Nanobody variants against an MmcQ/YjbR family DNA-binding protein

The binder covered a patch of strands and loops, edged by helices, on an MmcQ/YjbR family DNA-binding protein from Bacteroidota. Aromatic and aliphatic side chains lay across this surface, with charged ones around its rim. Every structure and outcome here was predicted computationally, and none was tested by experiment.

Target sequence: MDIEAARTTTLAHFVAEEYDHFGRIAYRIPPKKAGGKPGRTFLTLWPDTGYAVLMLDADLQAGLLDHPSGAFGPHPSKWGAKGATIMLLEKVNVKIFHEAVGIAHAHAKR

Starting nanobody: QVQLQESGGGLVQAGGSLRLSCAASGSITSKDVVGWYRQAPGKQREFVAISFGGKPQYAGSVKGRFTISRDNAKNTVYLQMNSLEPEDTAVYYCNVVKGYSAYWGQGTQVTVSA

A model of the two together, with the target as the first chain:
């Protein structure tokens, strides 16, 4: 799938606030009340590389790194060691995307 | 800032091989994600190969024919391309991701004649 399908699927299936993060399309848990503090970011989309980054912990990441699609890898930073995970959108369908984003969304709500 | 320069492109007959190189002006570490992308005329840029902390992944169209590798001591990324097909004709771009920064080369032309 591509970046636009990823945006559409995310907004259709998850309660999220979309925002700009240094040219990345980012999704965070919305504030509980209007004008309140937003929750954690759980997903970013990278239009230039065509992949997504899931904000996970190390245990949740480990579960995805063995996924048979081969779509998941650790992010190239100290955040990757803490669970930030690249998802190659070219290697996933809407079902896999929805499931993986669902893990990150649930994690961000904790 | 990291600058990337690709080399090794050219004209090759179908069934032939090429090795692309990508020299970085700064260090490439094991934490960095390195990749190759390509763009054929009139098409969008597409994923070819990526190395996640040393685990390579490939587009289905090149799997088994192309190999991504790197030499961190030389700050260089490679793409070995074997069994080339006319459909592989494109400009090939090197990519390095360091933290939230993505760096791109200017591209090298690969032309595969029938």
């Amino acid at each position: 799938m591509d970046i636009e399908a990823a945006r559409t699927t995310t907004l259709a299936h998850f309660v999220a606030e979309e925002y700009d993060h240094f040219g990345r399309i980012a999704y965070r848990i919305p504030p509980k009340k209007a004008g309140g503090k937003p929750g954690r970011t759980f997903l970013t989309l990278w239009p230039d590389t065509g992949y997504a980054v899931l904000m996970l912990d190390a245990d949740l990441q480990a579960g995805l790194l063995d996924h048979p699609s081969g779509a998941f890898g650790p992010h190239p930073s100290k955040w990757g060691a803490k669970g930030a995970t690249i998802m190659l959108l070219e290697k996933v369908n809407v079902k896999i995307f929805h499931e993986a984003v669902g893990i990150a969304h649930a994690h961000a709500k904790r | 800032q990291v600058q990337l320069q690709e080399s090794g492109g050219g004209l090759v007959q179908a069934g032939g091989s090429l090795r692309l190189s990508c020299a970085a002006s700064g260090s490439i570490t094991s934490k960095d994600v390195v990749g190759w992308y390509r763009q054929a005329p009139g098409k969008q840029r597409e994923f070819v190969a990526i190395s996640f902390g040393g685990k390579p992944q490939y587009a289905g169209s090149v799997k088994g024919r192309f190999t991504i590798s790197r030499d961190n001591a030389k700050n260089t990324v490679y793409l070995q391309m074997n069994s080339l097909e006319p459909e592989d004709t494109a400009v090939y771009y090197c990519n390095v991701v360091k933290g939230y920064s993505a760096y791109w080369g200017q591209g090298t032309q690969v032309t595969v004649s029938a």

Numbering is sequential along each chain and follows no antibody scheme. At the start, the binder's CDR2 lay over target F72, G73, I86 and L88, while CDR3 met target R24, W46 and P76. Binder framework residues Y37, R45 and W104 held the target's D48–T49 loop. Each variant was compared with the parent sequence, meaning the best design up to that point, and all swaps were in the binder.

1. The F52M variant's predicted grip on the target was tighter than before. In CDR2, F52 had rested against target F72, G73, I86 and L88, whereas methionine kept only G73 and I86. Binder G53 gained a backbone hydrogen bond to target P74, and binder K31 and V33 reached target S77 and I86. Binder Q57 left target G70, and V97 and G99 let go of target P76. A flexible hydrophobic chain may have let CDR2 settle better than the rigid ring had. F52M entered the parent sequence.

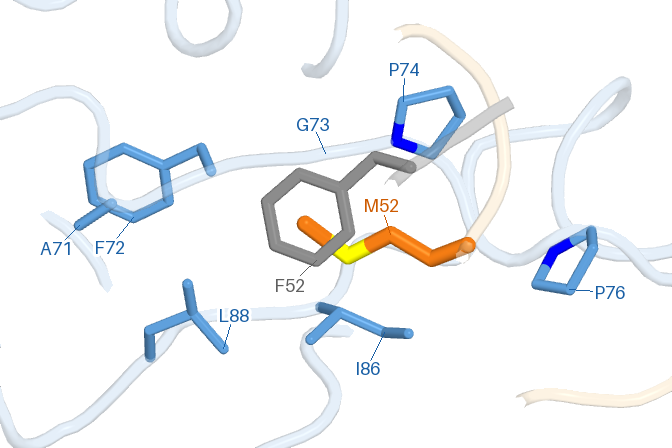
F52M among target F72, G73, P74, I86 and L88, with the old side chain gray, the new one orange and the target's residues blue. Here and below, any dashes link polar atoms that lie close in one sampled model; the description keeps to bonds found in a majority of the models.

2. With G99F/Y100F, the binder was predicted to bind less tightly. In CDR3, G99 had only grazed target W46, and its replacement leaned on target W79. F100 retained the tyrosine's packing against target H21 and F22 and its backbone hydrogen bond to R24. The contacts did not explain the decline, though losing a flexible glycine or a hydroxyl could have mattered. Neither swap was kept.

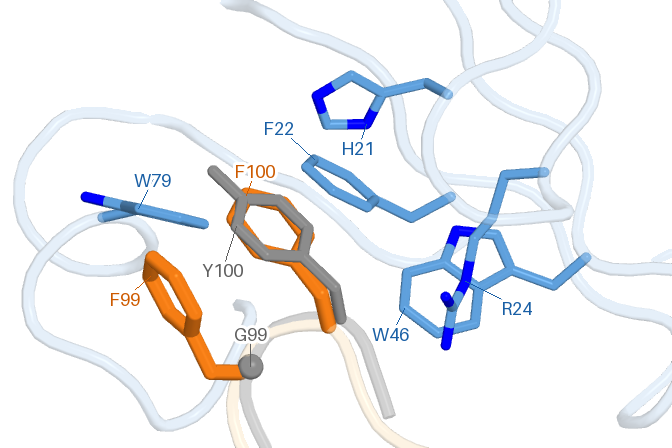
G99F/Y100F with target H21, F22, R24, W46 and W79.

3. D32K was worth a look, because it impaired predicted binding. Both side chains at this CDR1 position merely brushed target P76. Elsewhere, binder M52, Q57 and V97 picked up target L88, G70 and P76, but the K31 contact with target S77 and the G53 hydrogen bond to target P74 disappeared. Reversing the charge perhaps acted indirectly, by changing how the loops sat. D32 stayed.

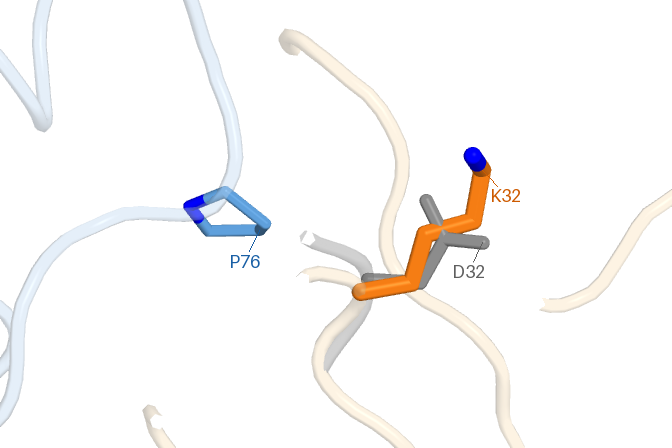
D32K beside target P76, with the old binder laid onto the new pose.

4. For I50V/Y100K, the predicted consequence for complex formation was a large loss. I50 in CDR2 had lain against target Y51 and L88, and Y100 against target H21 and F22. The variant could not be placed reliably, so its contacts were unknown. Valine shortened a hydrophobic side chain, while lysine put a positive charge near target R24. Either could have been responsible, and both were dropped.

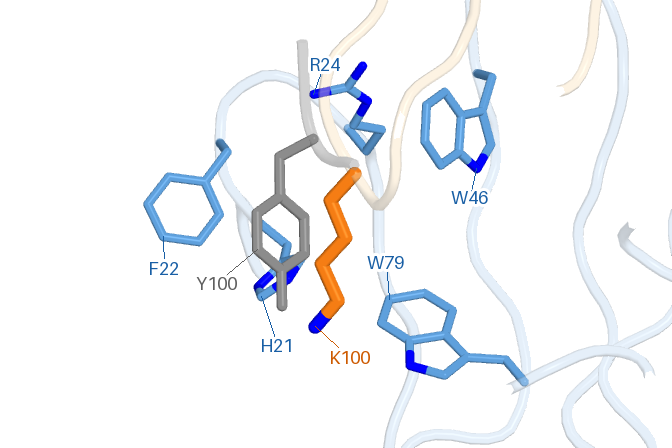
Y100K with target H21, F22, R24, W46 and W79.

5. The G53M variant's modelled hold on the target was looser than the parent's. Methionine at this CDR2 position pressed against target P74, replacing the glycine's backbone hydrogen bond to it. Binder Q57 gained a hydrogen bond to the backbone of target G70, and M52 reached target L88. However, binder K31, V33 and Y100 lost target S77, I86 and H21, respectively. A long side chain may have been too much to fit beside the proline. The parent sequence was unchanged.

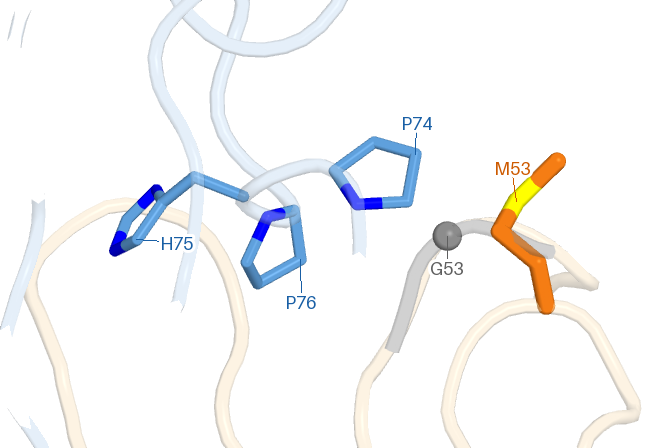
G53M next to target P74, H75 and P76.

6. With D32Y/I50F, the binder was expected to bind far less tightly. D32 had been at the fringe of the interface near target P76, while I50 had fitted against target Y51 and L88. No dependable pose emerged with aromatic rings in their places. Phenylalanine might have crowded the space that suited isoleucine, but its effect could not be separated from that of D32Y. The pair was discarded.

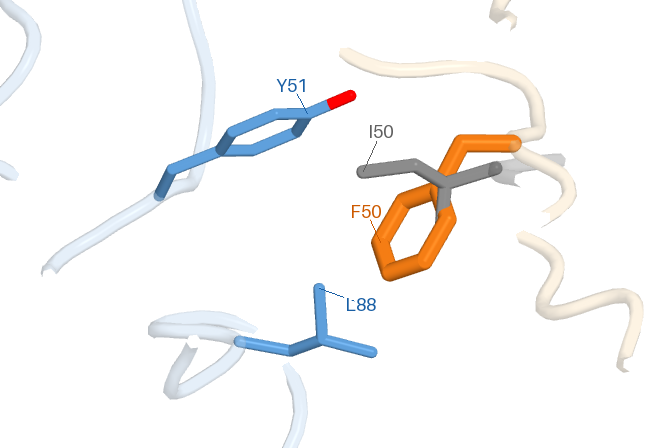
I50F with target Y51 and L88.

7. V97G/Y100R merited a look, as it severely impaired computed binding. These CDR3 swaps removed the valine that touched target W46 and replaced the ring beside target H21 and F22 with a cation. The variant's position on the target was uncertain. Lost hydrophobic packing, a floppier loop and repulsion from target R24 were all plausible causes. Neither swap went forward.

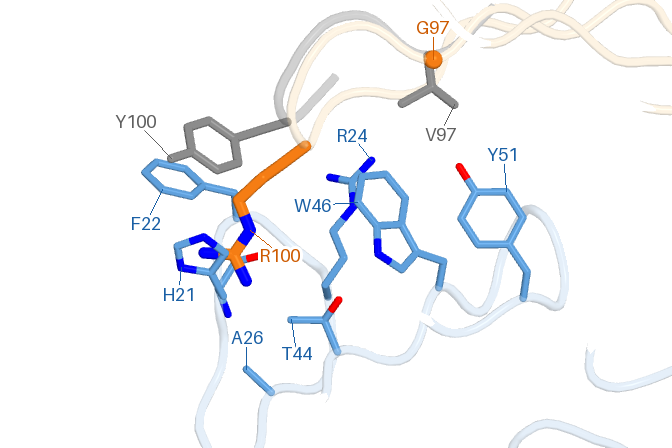
V97G/Y100R laid onto the earlier design's pose, near target H21, F22, R24, W46 and Y51.

8. For K31W/Y100D, the modelled effect on complex formation was a large loss. In CDR1, K31 had touched target S77, but tryptophan found no lasting partner. D100 formed a salt bridge with target R24, giving up the tyrosine's backbone hydrogen bond and its packing against target H21 and F22. Binder D32 and M52 gained target S77 and L88, while V33 lost target I86. An exposed salt bridge often yields little because both charges must shed water, and this one did not rescue the pair. Both swaps were set aside.

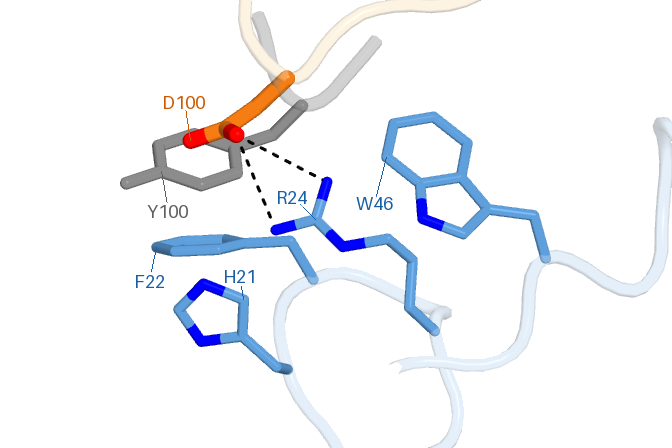
Y100D with target H21, F22, R24 and W46.

9. The N95D variant's predicted grip was far looser than before. N95, at the base of CDR3, had made only glancing contact with target T49, and the aspartate variant had no trustworthy pose. The swap barely altered shape but added a negative charge. That charge may have been poorly solvated here, or repelled by target D48 in the same loop as T49. N95 was retained.

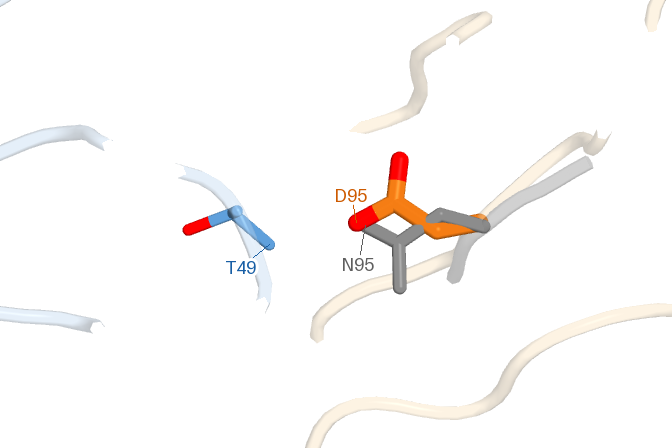
N95D beside target T49.

10. With V97F, the binder appeared in the model to bind about as tightly as before. Valine had touched only target W46, whereas phenylalanine also reached Y51, H75, P76 and I86. The pose shifted, bringing binder M52, Q57 and Y100 against target F72, G70 and S77. In exchange, binder K31 and V33 lost target S77 and I86, and the G53 hydrogen bond to target P74 broke. The site accommodated a larger hydrophobic group, but the gains and losses seemingly cancelled. The parent sequence kept V97.

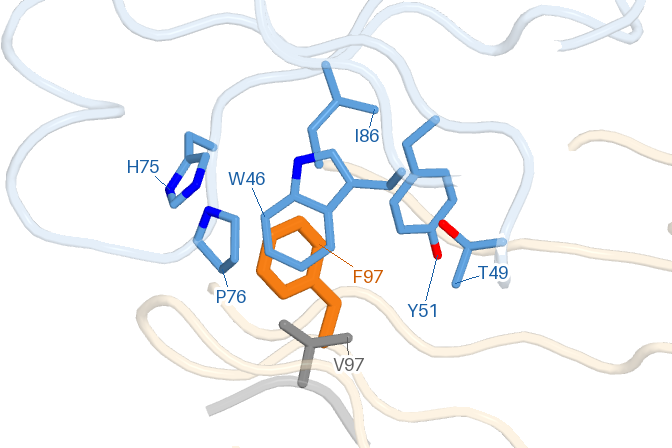
V97F among target W46, Y51, H75, P76 and I86.

11. G54N was worth a look, because it greatly weakened predicted binding. G54 in CDR2 had just skimmed target P74, and asparagine made no persistent contact with the target. Contacts therefore offered little explanation. Glycine can adopt backbone angles that are costly for other residues, and this turn may have depended on that freedom. The swap was dropped.

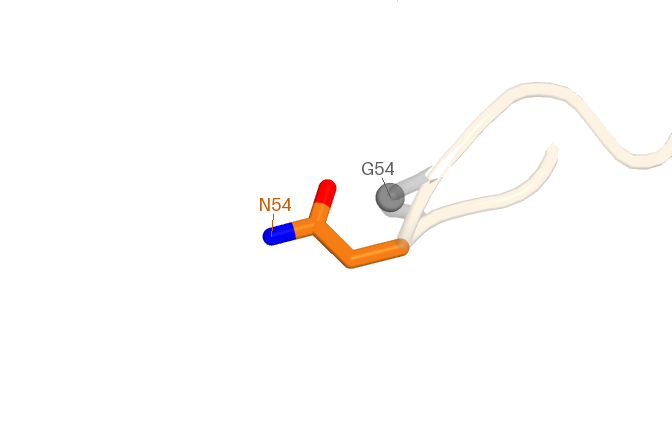
G54N, with no target residue close enough to be drawn.

12. For V97I/Y100N, the expected effect on complex formation was a loss. I97 moved off target W46 and onto Y51 and P76. N100 preserved the backbone hydrogen bond to target R24 but lost the ring's contacts with H21 and F22. Binder M52 gained target F72 and L88, and Q57 gained G70, while K31, V33 and G53 lost their holds on target S77, I86 and P74. Reduced aromatic packing may have contributed, although neither swap was isolated. Neither was kept.

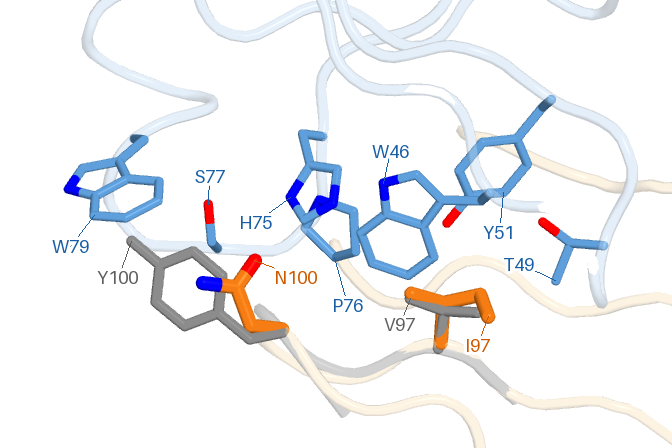
V97I/Y100N near target W46, Y51, H75, P76, S77 and W79, with the old binder laid onto the new pose.

13. The K31S/V97I variant's computed grip was much looser than the parent's. K31 had reached target S77 and V97 had touched target W46, but no reliable arrangement was found after the swaps. V97I had still allowed a defined pose in variant 12, which cast some suspicion on shortening K31, or on the combination. The parent sequence stood.

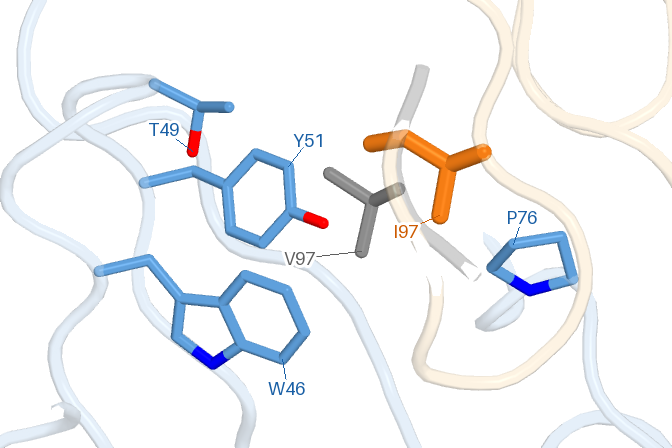
V97I with target W46, T49, Y51 and P76.

14. With G53A/G99D, the binder was predicted to bind more tightly. A53 set its methyl group against target P74 in place of the glycine's backbone hydrogen bond. Position 99 went from grazing target W46 to lying lightly alongside H75, P76 and S77. Binder M52, Q57 and V97 gained target L88, G70 and Y51. Y100 left target H21 and F22 for H75, S77 and W79, forming a hydrogen bond to W79. Alanine may have fitted where methionine was too long, and aspartate may have repositioned CDR3, but the credit could not be divided. Both swaps joined F52M in the parent sequence.

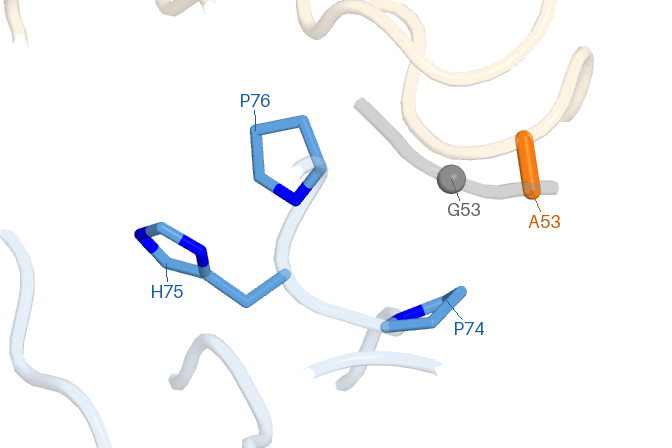
G53A next to target P74, H75 and P76.

15. Y58G/S101G deserved a look, since it impaired modelled binding. At the end of CDR2, G58 kept the backbone hydrogen bond that tyrosine had made to target K91. In CDR3, S101 had lightly touched target R24 and W46, and glycine had no stable contact. So little changed at the interface that extra backbone flexibility, or lost support within the binder, seemed a likelier cause. Both swaps were discarded.

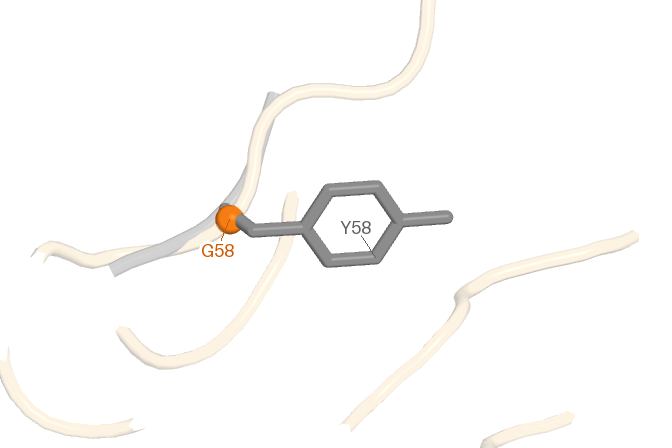
Y58G, with no target residue near enough to be shown.

16. For N95H/Y100V, the predicted consequence for complex formation was a loss. H95 sat more fully against target T49 than asparagine had. V100 kept the backbone hydrogen bond to target R24 and some contact with W79, but lost H75, S77 and the hydrogen bond to W79. Binder V97 also came away from target W46. Valine lacked tyrosine's reach and hydroxyl, which could explain the result, though histidine might also have disturbed the base of CDR3. The parent sequence was unchanged.

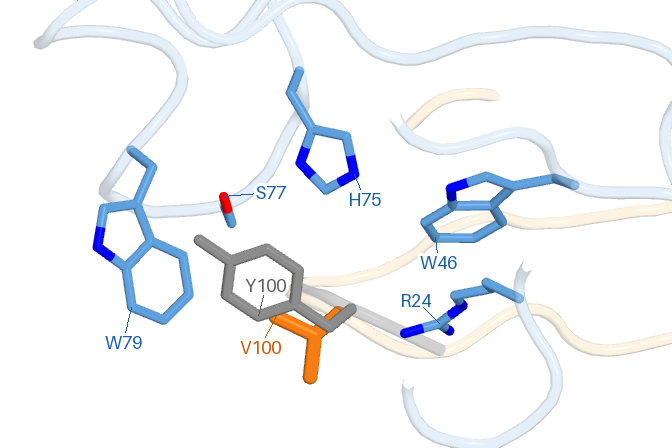
Y100V with target R24, W46, H75, S77 and W79.

17. The M52I/K55H variant's expected grip was looser than before. I52 kept methionine's contacts with target G73, I86 and L88 and added P74. Also in CDR2, K55 had brushed target L65 and D66, whereas histidine made no regular contact. Binder V97 lost target Y51. The stiffer, branched isoleucine may have fitted less comfortably, or removing lysine may have weakened an attraction to target D66. Neither swap was carried forward.

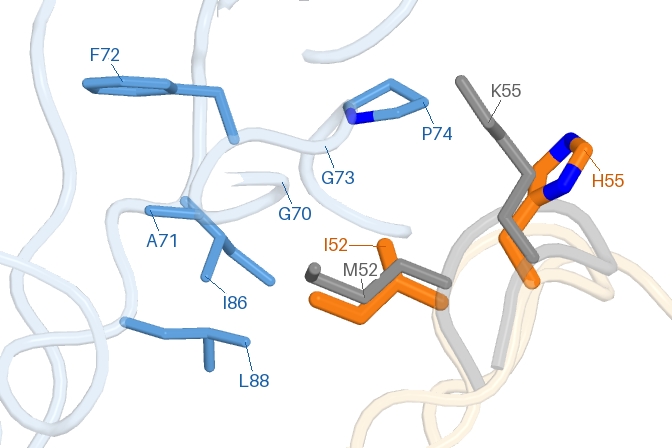
M52I/K55H with target F72, G73, P74, I86 and L88.

18. With A53W/Q57I, the binder was predicted to bind far less tightly. W53 still lay against target P74 and added a hydrogen bond to its backbone. Q57 had hydrogen-bonded to the backbone of target G70 and touched G70 and L88, but isoleucine lost these and met K91. Binder V33 and F47 gained target Y51 and L88, while M52 lost L88. Excess bulk at 53 would agree with variant 5, although the loss of the polar glutamine could have mattered as much. Both swaps were dropped.

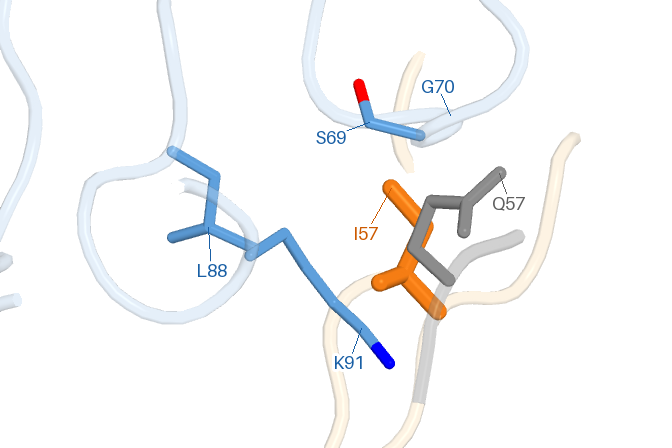
Q57I with target S69, G70, L88 and K91.

The best design overall was variant 14, carrying F52M/G53A/G99D. It was predicted to bind far better than the starting nanobody, with moderate confidence in its modelled interface.

Final sequence: QVQLQESGGGLVQAGGSLRLSCAASGSITSKDVVGWYRQAPGKQREFVAISMAGKPQYAGSVKGRFTISRDNAKNTVYLQMNSLEPEDTAVYYCNVVKDYSAYWGQGTQVTVSA

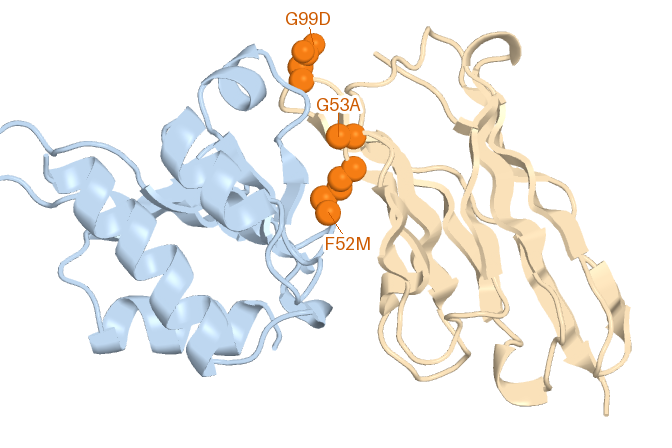
The whole final complex, with the target pale blue, the binder pale orange and the side chains that differ from the start as orange spheres.

Against this target, the predictions favored moderately sized hydrophobic side chains over the strands: binder I50 against target Y51 and L88, flexible M52 against G73, I86 and L88, and V97 against W46, Y51 and P76. Phenylalanine at 97 was tolerated without benefit. Beside target P74 they favored a small residue at binder 53, with alanine succeeding in company with D99, and glycine at 54.

Around that core, the preferred design used binder Q57 to bond to target G70, and the backbones of Y58 and Y100 to hold target K91 and R24. Framework residues Y37, R45 and W104, which were never varied, anchored target D48 and T49. Tyrosine appeared to suit position 100, offering target W79 both a ring and a hydroxyl. Every variant that replaced it fared worse, though each carried a second swap.

The predictions argued against a long side chain at binder 53, a lysine at 32, an asparagine at 54 and a negative charge at 95. Less certainly, they disfavored resizing I50, replacing K31 or putting a charge at 100. Added contacts alone were a poor guide, since they often came at the expense of others across the interface.